# Nanobody variants against a methyltransferase DNA-binding domain protein

The target is a methylated-DNA-[protein]-cysteine S-methyltransferase DNA binding domain-containing protein from Actinomycetes.

Target sequence: MVDPEPDEYSQDVLDLVERIPSGRVMSYGDIAEYLERGGPRQVGAVMAGWGGAVPWWRVVRADGRPPSCHEARALSHYASEATPMRPRSDRVDMRRARWEGPQGL

Starting nanobody (VHH, 122 residues): EVQLLESGGGEVQPGGSLRLSCAASGFTLSTMIMSWYRQAPGKQREWVSTIVQREGIKYAESVKGRFTISRDNAKNTLYLQMSSLRAEDTAVYYCAKFNLQIPRRDEGRYSWGQGTLVTVKP

Predicted complex (target, then binder):
């Protein structure tokens, strides 16, 4: 029987995503690197299974492309959050929008 | 204050259908992980189904193909459409809101409704 709750790793991913500020993003790889566990594929699997409960549009591919399943909804969120975008593009401007993650102190 | 109010339970013959509703207040249901659980007399509470978004719908093996979880955002209401009901489906059915920020197994990890009784007659 599949556990109806996220496992510990999935919880850690979701907790981080929930903390991404409005107007900022992280790539799948950025999340994996911050957690020092797993890789972009494992983060992607967590987002596919549980991402609806967190600001999923703030998790993007390394080149700034929105999540593929919900591109139009993600773009609407970026507009409302004033997320920096590349000119004439549906890609997030990672240089300006990338969030470094929470820092202790 | 989070409140969950289940309804739609009742008595039904084997093979019958019922639709359970869970009216939510104090939060926006469509942005949450929502579940149905059930508890038969003398048994532990058992997971039935969870909805996160369209792609995040999950079912217990025992109900797969017979039960459908859904929600109506305008009414802030969660549903469980039950069909092909069997005697083993007799239970009190609970709506549950998952509280992501509460640690696993801590009190308050779920917010529960009061439950609605489903009885499948012999």
């Amino acid at each position: 029987m599949v556990d109806p709750e996220p496992d510990e790793y999935s919880q850690d991913v979701l907790d981080l995503v929930e903390r991404i500020p409005s107007g900022r993003v992280m790539s799948y790889g950025d999340i994996a690197e911050y957690l020092e566990r797993g890789g972009p594929r494992q983060v992607g699997a967590v987002m596919a299974g549980w991402g609806g409960a967190v600001p999923w549009w703030r998790v993007v591919r390394a080149d700034g492309r929105p999540p593929s399943c919900h591109e139009a909804r993600a773009l609407s969120h970026y507009a409302s959050e004033a997320t920096p975008m590349r000119p004439r593009s549906d890609r997030v401007d990672m240089r300006r929008a990338r969030w470094e993650g929470p820092q202790g102190l | 204050e989070v409140q969950l109010l289940e309804s739609g339970g009742g008595e039904v013959q084997p093979g019958g259908s019922l639709r359970l509703s869970c009216a939510a207040s104090g939060f926006t249901l469509s942005t949450m992980i929502m579940s149905w659980y059930r508890q038969a007399p003398g048994k532990q509470r058992e997971w039935v189904s969870t909805i996160v978004q369209r792609e995040g719908i999950k079912y217990a093996e025992s109900v797969k193909g017979r039960f459908t979880i859904s929600r109506d955002n305008a009414k802030n209401t969660l549903y469980l459409q039950m069909s092909s009901l069997r005697a083993e489906d007799t239970a009190v059915y609970y709506c549950a809101k998952f509280n992501l920020q509460i640690p696993r197994r801590d009190e308050g990890r779920y917010s529960w409704g009061q439950g609605t009784l489903v009885t499948v007659k012999p």

The target site includes an N-terminal loop (V2 to P6), a helix face bearing Q11, L14, D15 and E18, a tryptophan-rich stretch from G49 to W57, and H70 and R73. Numbering is sequential along each chain and follows no antibody scheme.

All structures and outcomes here are computed, with no assay behind them. Each step mutates the baseline, the best binder so far, and only an improvement is carried forward.

## Step 1: T31->W

A small CDR1 threonine becomes a bulky tryptophan. The starting design cannot be placed reliably on the target, so its contacts are unknown. Incorporating T31->W is predicted to reduce affinity. The variant's placement is also uncertain, leaving the drop unexplained.

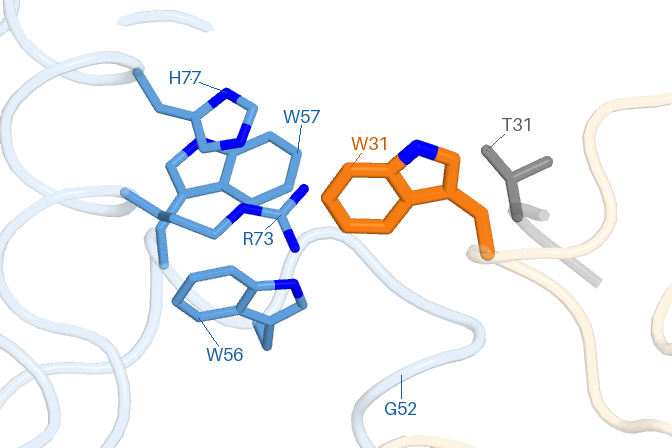
T31->W near target G52, W56, W57 and R73, with the old side chain gray, the new one orange and target residues blue. The close-ups each come from a single predicted structure, whose polar contacts are dashed; the text counts only contacts that most of the models share.

## Step 2: L100->F

CDR3 leucine L100, which has no assignable partners in the start, becomes aromatic. L100->F is expected to weaken binding. Again there is no dependable complex to interpret, and the start remains the baseline.

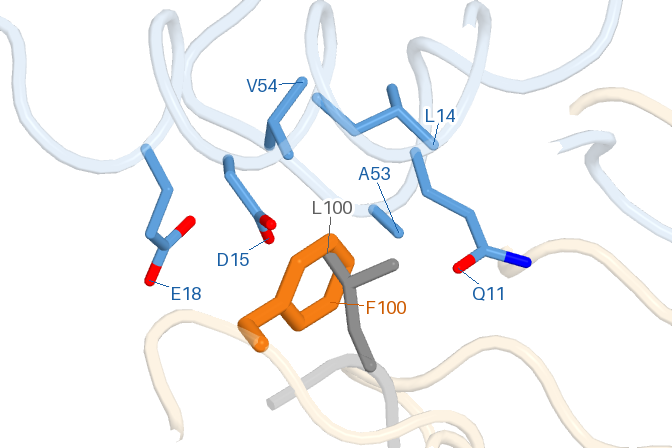
L100->F beside target Q11, L14, D15 and E18.

## Step 3: T31->V/G56->E/F98->Y

One residue changes in each CDR, none with known contacts. If the binder takes on these mutations, its predicted engagement with the target will likely be preserved.

V31 grazes target A53, and E56 hydrogen-bonds to the backbone of target G52. Y98 lies against target E5 and P6 and hydrogen-bonds to Q11. These contacts bring no net advantage, so the baseline stands.

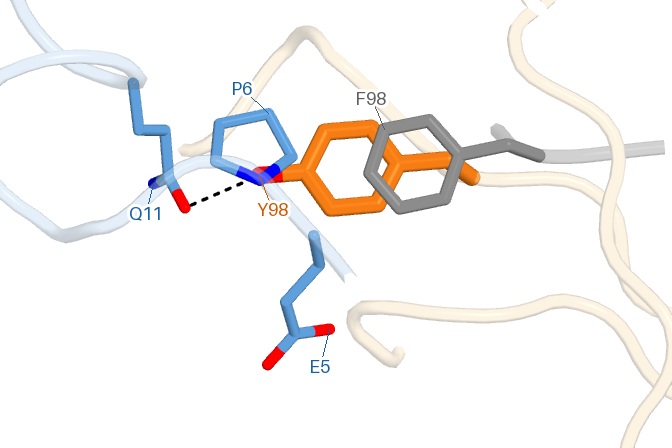
F98->Y with target E5, P6 and Q11.

## Step 4: R109->K

CDR3 arginine R109, whose contacts are likewise unresolved, becomes lysine and keeps its positive charge. For this variant, we'd expect binding to be stronger than the baseline's.

K109 rests against target E5 and forms a salt bridge with it. Either residue can pair with glutamate, so the benefit may lie in how lysine's smaller tip fits. K109 joins the baseline.

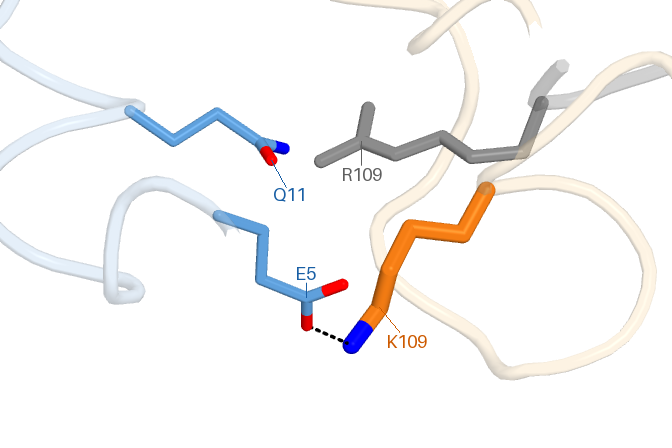
R109->K with target E5 and Q11.

## Step 5: L100->F

Phenylalanine replaces L100, which in the present baseline packs against target L14. With L100->F in place, predicted binding is far weaker.

The binder no longer docks convincingly. Phenylalanine loses in both backgrounds, suggesting that a rigid ring fits this helix face less well than a branched aliphatic chain. L100 stays.

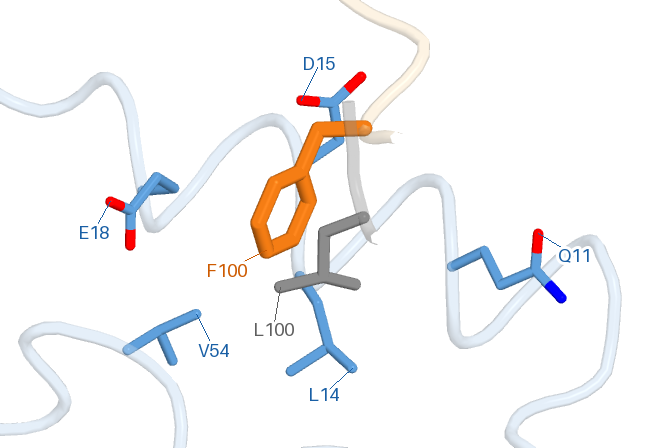
L100->F near target L14, D15, E18 and V54.

## Step 6: T50->A/F98->V/K109->R

In CDR2, T50 hydrogen-bonds to the backbone of target P4. Binder F98 covers target E5, P6 and Q11, and binder K109 pairs with that same E5. Incorporating the three mutations is predicted to reduce affinity sharply.

No reliable pose remains. All three alter contacts with the target's N-terminal loop, and one undoes step 4, but their shares of the loss cannot be separated. None is kept.

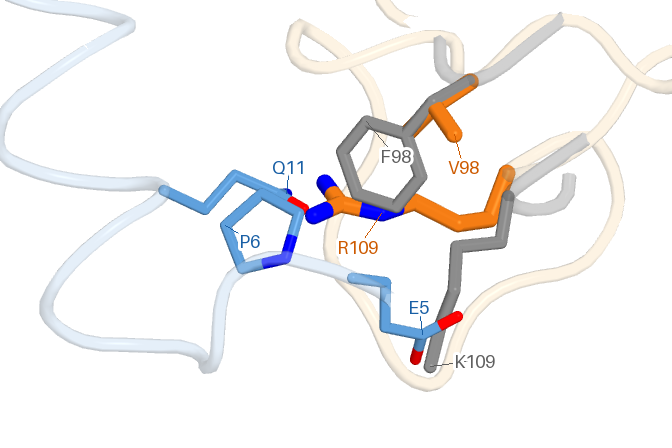
K109->R and F98->V laid onto the earlier design's pose, with target E5, P6 and Q11.

## Step 7: Y110->W

CDR3 tyrosine Y110 leans on target E5 and hydrogen-bonds to it. Replacing it with tryptophan is expected to weaken binding greatly.

The variant has no trustworthy placement. Tryptophan is larger and lacks the hydroxyl, so it may be unable to reproduce tyrosine's fit against the glutamate. Y110 stays.

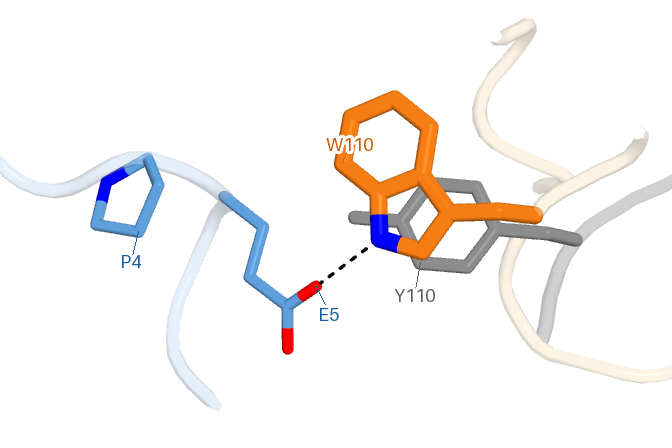
Y110->W beside target P4 and E5.

## Step 8: M32->G

This mutation removes the side chain of CDR1 M32, which has no persistent target contact. If the binder takes on M32->G, its modelled engagement will likely be enhanced.

G32 makes no lasting contact either, and binder Y110 loses its packing on target E5. The contacts do not explain the gain, though glycine might let the loop settle more easily. G32 is carried forward.

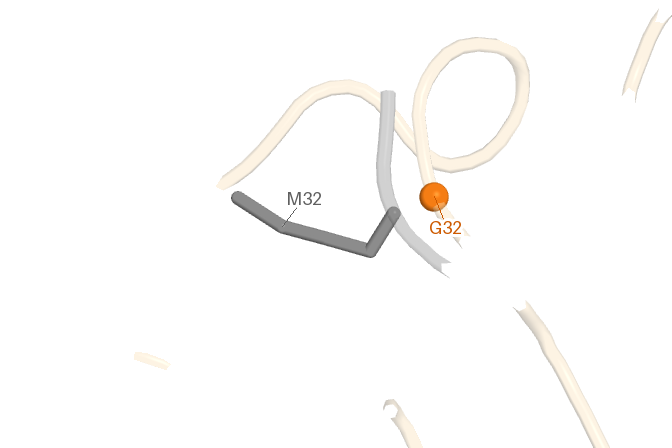
M32->G, with no target residue close enough to draw.

## Step 9: Q53->G/Q101->G

CDR2 Q53 sits against target G52. CDR3 Q101 packs against target D15 and makes hydrogen bonds with it, one through its own backbone. For the double glycine variant, we'd expect stronger binding than the baseline's.

G53 only brushes target G52 and A53, while G101 keeps the backbone bond to target D15. Their neighbours gain contacts: binder V52 with target A53, binder R54 with target R73, and binder R104 a hydrogen bond to target Q11. Less bulk may let the loops sit closer, though neither mutation is tested alone. Both enter the baseline.

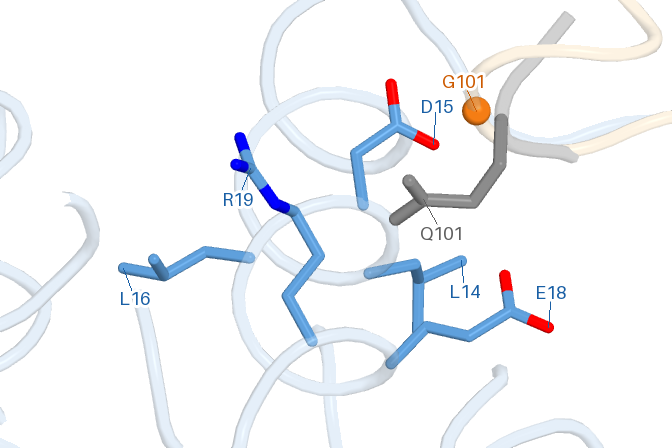
Q101->G near target L14, D15, E18 and R19.

## Step 10: G53->Q/F98->Y

Binder G53 lightly touches target G52 and A53, and binder F98 packs against target E5, P6 and Q11. With both mutations in place, computed binding is weaker than for the baseline.

Q53 again meets target G52, and Y98 trades packing on target Q11 for a hydrogen bond. Binder V52 loses target A53, binder L100 loses target E18, and binder R104 loses its salt bridge to target D15. The added bulk may displace these neighbours, but either mutation could be responsible. Both are dropped.

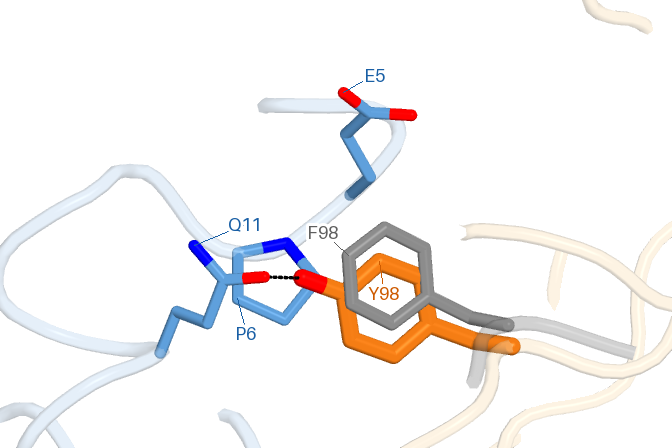
F98->Y among target E5, P6 and Q11.

## Step 11: V52->L

CDR2 V52, nestled against target W50, G52 and A53, grows by one carbon. Incorporating V52->L is predicted to reduce affinity.

L52 keeps those partners, and new backbone hydrogen bonds join binder G32 to target A53 and binder R54 to target G52. However, binder T50 loses its bond to target P4, and R54 leaves target R73. The interface appears to shift at a net cost in this background, so the baseline is unchanged.

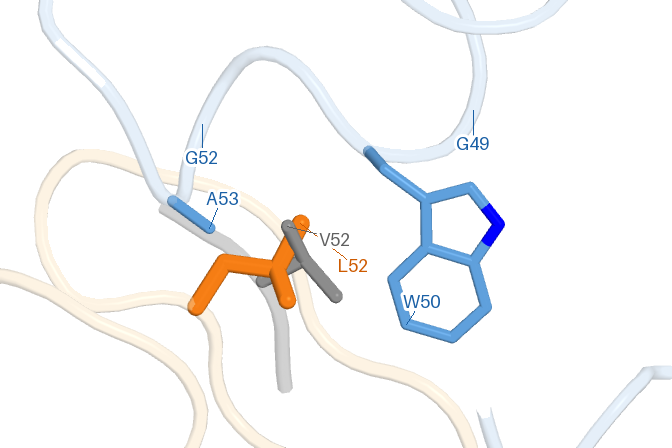
V52->L with target G49, W50, G52 and A53.

## Step 12: L100->H

Binder L100 lies against target L14 and E18. L100->H, which puts a polar ring there, is expected to weaken binding.

H100 merely skims target D15, E18, A53 and V54. Binder R104 lets go of target Q11 and D15, although binder E55 gains a hydrogen bond to target H70. Together with the phenylalanine results, this suggests that leucine's shape and hydrophobicity both matter. L100 is retained.

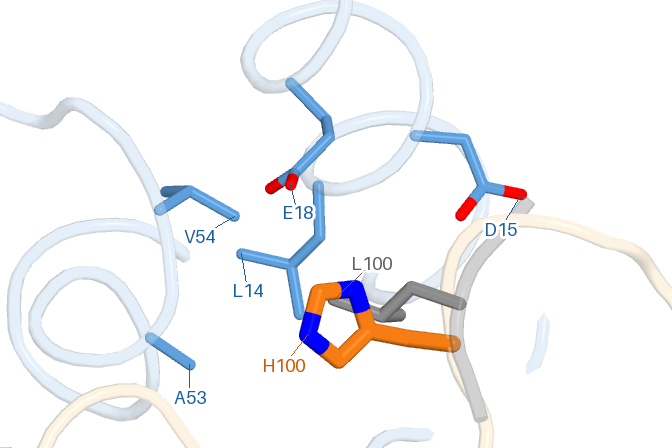
L100->H with target L14, D15, E18, A53 and V54.

## Step 13: R104->D

CDR3 R104 packs against and hydrogen-bonds to target Q11, and forms a salt bridge with target D15. If the binder takes on this charge reversal, its predicted engagement will likely be impaired.

D104 finds no stable partner, and binder L100 loses target E18. A short acidic side chain probably lacks both the reach and the charge for this acidic helix face. R104 stays.

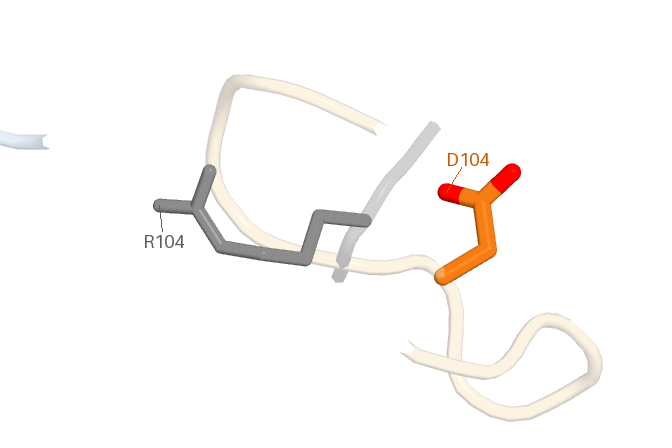
R104->D with the old binder laid onto the new pose and no target residue near enough to draw.

## Step 14: F98->M/R104->H

Binder F98 spans target E5, P6 and Q11, while binder R104 holds target Q11 and D15. For this variant, we'd expect binding to be far weaker than the baseline's.

M98 keeps target P6 and Q11 but misses E5, and H104 makes no sustained contact. Binder T50 loses its bond to target P4. New salt bridges from binder R105 to target D12 and D15 do not compensate. Losing the aromatic face and the long cation may both contribute, and neither mutation is kept.

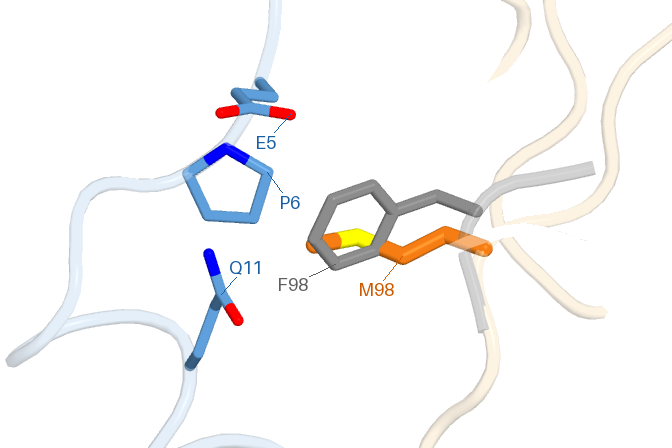
F98->M beside target E5, P6 and Q11.

## Step 15: G101->E

Binder G101 hydrogen-bonds through its backbone to target D15. With glutamate in its place, modelled binding is weaker than for the baseline.

The backbone bond survives, but the new carboxylate sits close to that of target D15. Binder L100 loses target E18, and binder R104 loses target Q11. Charge repulsion is a likely cause, and G101 remains.

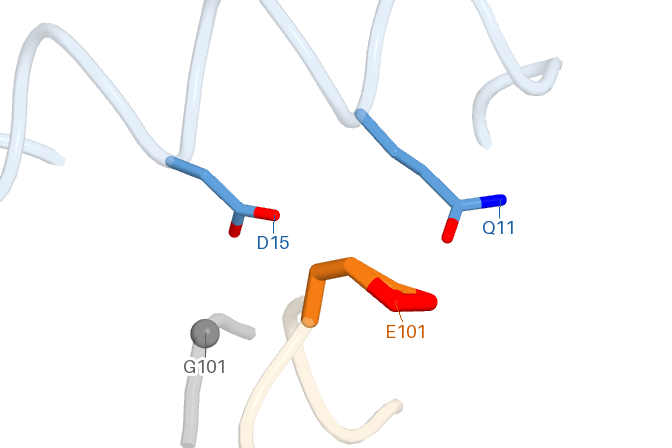
G101->E with target Q11 and D15.

## Step 16: I33->P

CDR1 I33 bridges two parts of the site by touching target P6, W50 and A53. Incorporating I33->P is predicted to reduce affinity severely.

The complex can no longer be modelled with confidence. Proline shortens the hydrophobic reach and constrains the backbone, and either effect could unseat the loop. I33 stays.

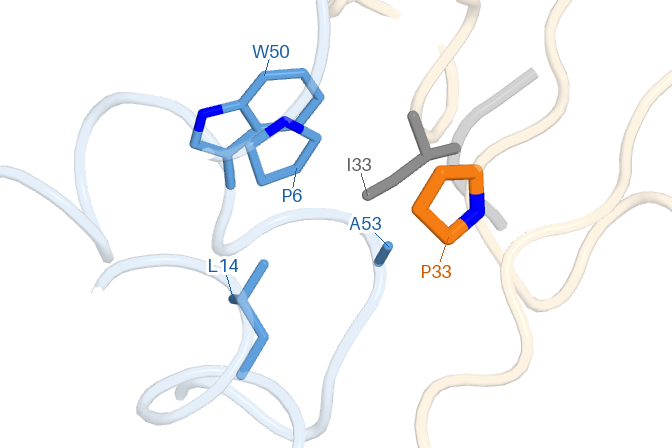
I33->P among target P6, L14, W50 and A53.

## Step 17: V52->L/R54->Y/P103->S

Binder V52 contacts target W50, G52 and A53. Binder R54 sits against the like-charged target R73, and CDR3 P103 has no regular partner. The triple mutation is expected to improve binding.

L52 keeps valine's partners, and S103 remains unengaged. Y54 lies along target G52, A53, V54, P55, W56 and W57. Binder Y54 and E55 both make backbone hydrogen bonds with target G52, as binder G32 does with target A53, and E55 also bonds to target H70. In exchange, binder T50 loses target P4, binder L100 loses target E18, and binder R104 no longer packs on target Q11.

Trading a repulsive pair for broad aromatic packing plausibly helps, particularly as V52->L alone is unfavorable, but no variant isolates R54->Y. All three mutations enter the baseline.

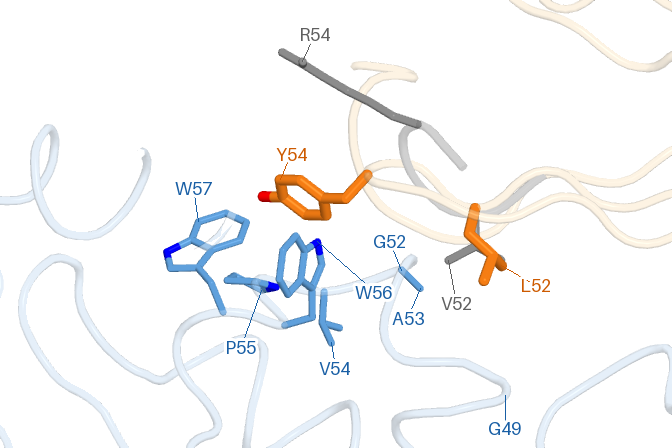
R54->Y and V52->L, the old binder laid onto the new pose, with target G49 and G52 through W57.

## Step 18: Y54->R/E55->L

Binder Y54 covers target G52 through W57. Binder E55 bonds to the backbone of target G52, packs against and hydrogen-bonds to target H70, and forms a salt bridge with target R73. If the binder takes on both mutations, its predicted engagement will likely be impaired.

R54 retains most of tyrosine's partners. L55 keeps the backbone bond and the packing but loses the polar links to target H70 and R73, and binder G32 loses its bond to target A53. Removing an acid while adding a cation near target R73 may explain the decline, though the effects are not separated. The baseline holds.

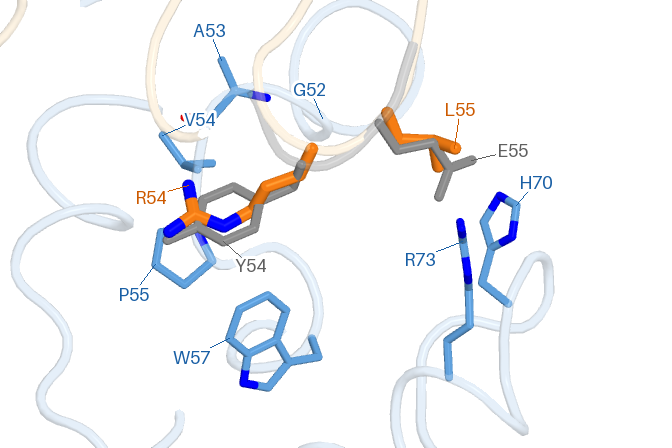
Y54->R and E55->L with target G52, P55, W57, H70 and R73.

## The resulting design

The best design comes from step 17 and carries M32->G/V52->L/Q53->G/R54->Y/Q101->G/P103->S/R109->K. Its predicted binding is far better than the start's, and its interface is modelled with confidence.

Final sequence: EVQLLESGGGEVQPGGSLRLSCAASGFTLSTGIMSWYRQAPGKQREWVSTILGYEGIKYAESVKGRFTISRDNAKNTLYLQMSSLRAEDTAVYYCAKFNLGISRRDEGKYSWGQGTLVTVKP

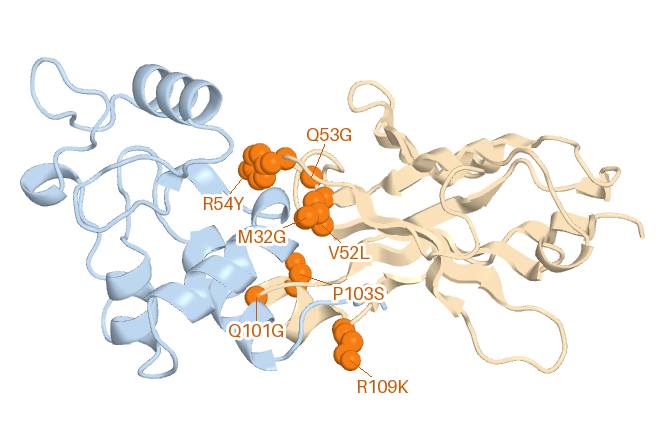
The whole final complex, target pale blue and binder pale orange, with side chains that differ from the start as orange spheres.

## What this target wants from a binder

At the target's N-terminal loop, the predictions favor binder F98 for aromatic packing, with K109 and Y110 supplying a salt bridge and a hydrogen bond to target E5. Binder W47 and K58 also touch this loop, but are never varied.

Along the acidic helix, they favor an aliphatic binder L100 against target L14, a small G101 whose backbone meets target D15, and a long, positive R104 reaching target Q11.

Around target W50 to W57, they favor hydrophobic binder residues at 33 and 52, glycines at 32 and 53, and backbone pairing with target G52 and A53. Binder Y54 adds broad packing, and an acidic E55 complements target H70 and R73. Leucine at 52 comes out ahead only in company with Y54 and S103.

The predictions argue against phenylalanine or histidine at binder position 100, acids at 101 or 104, proline at 33, arginine at 109, and tryptophan at 31 or 110.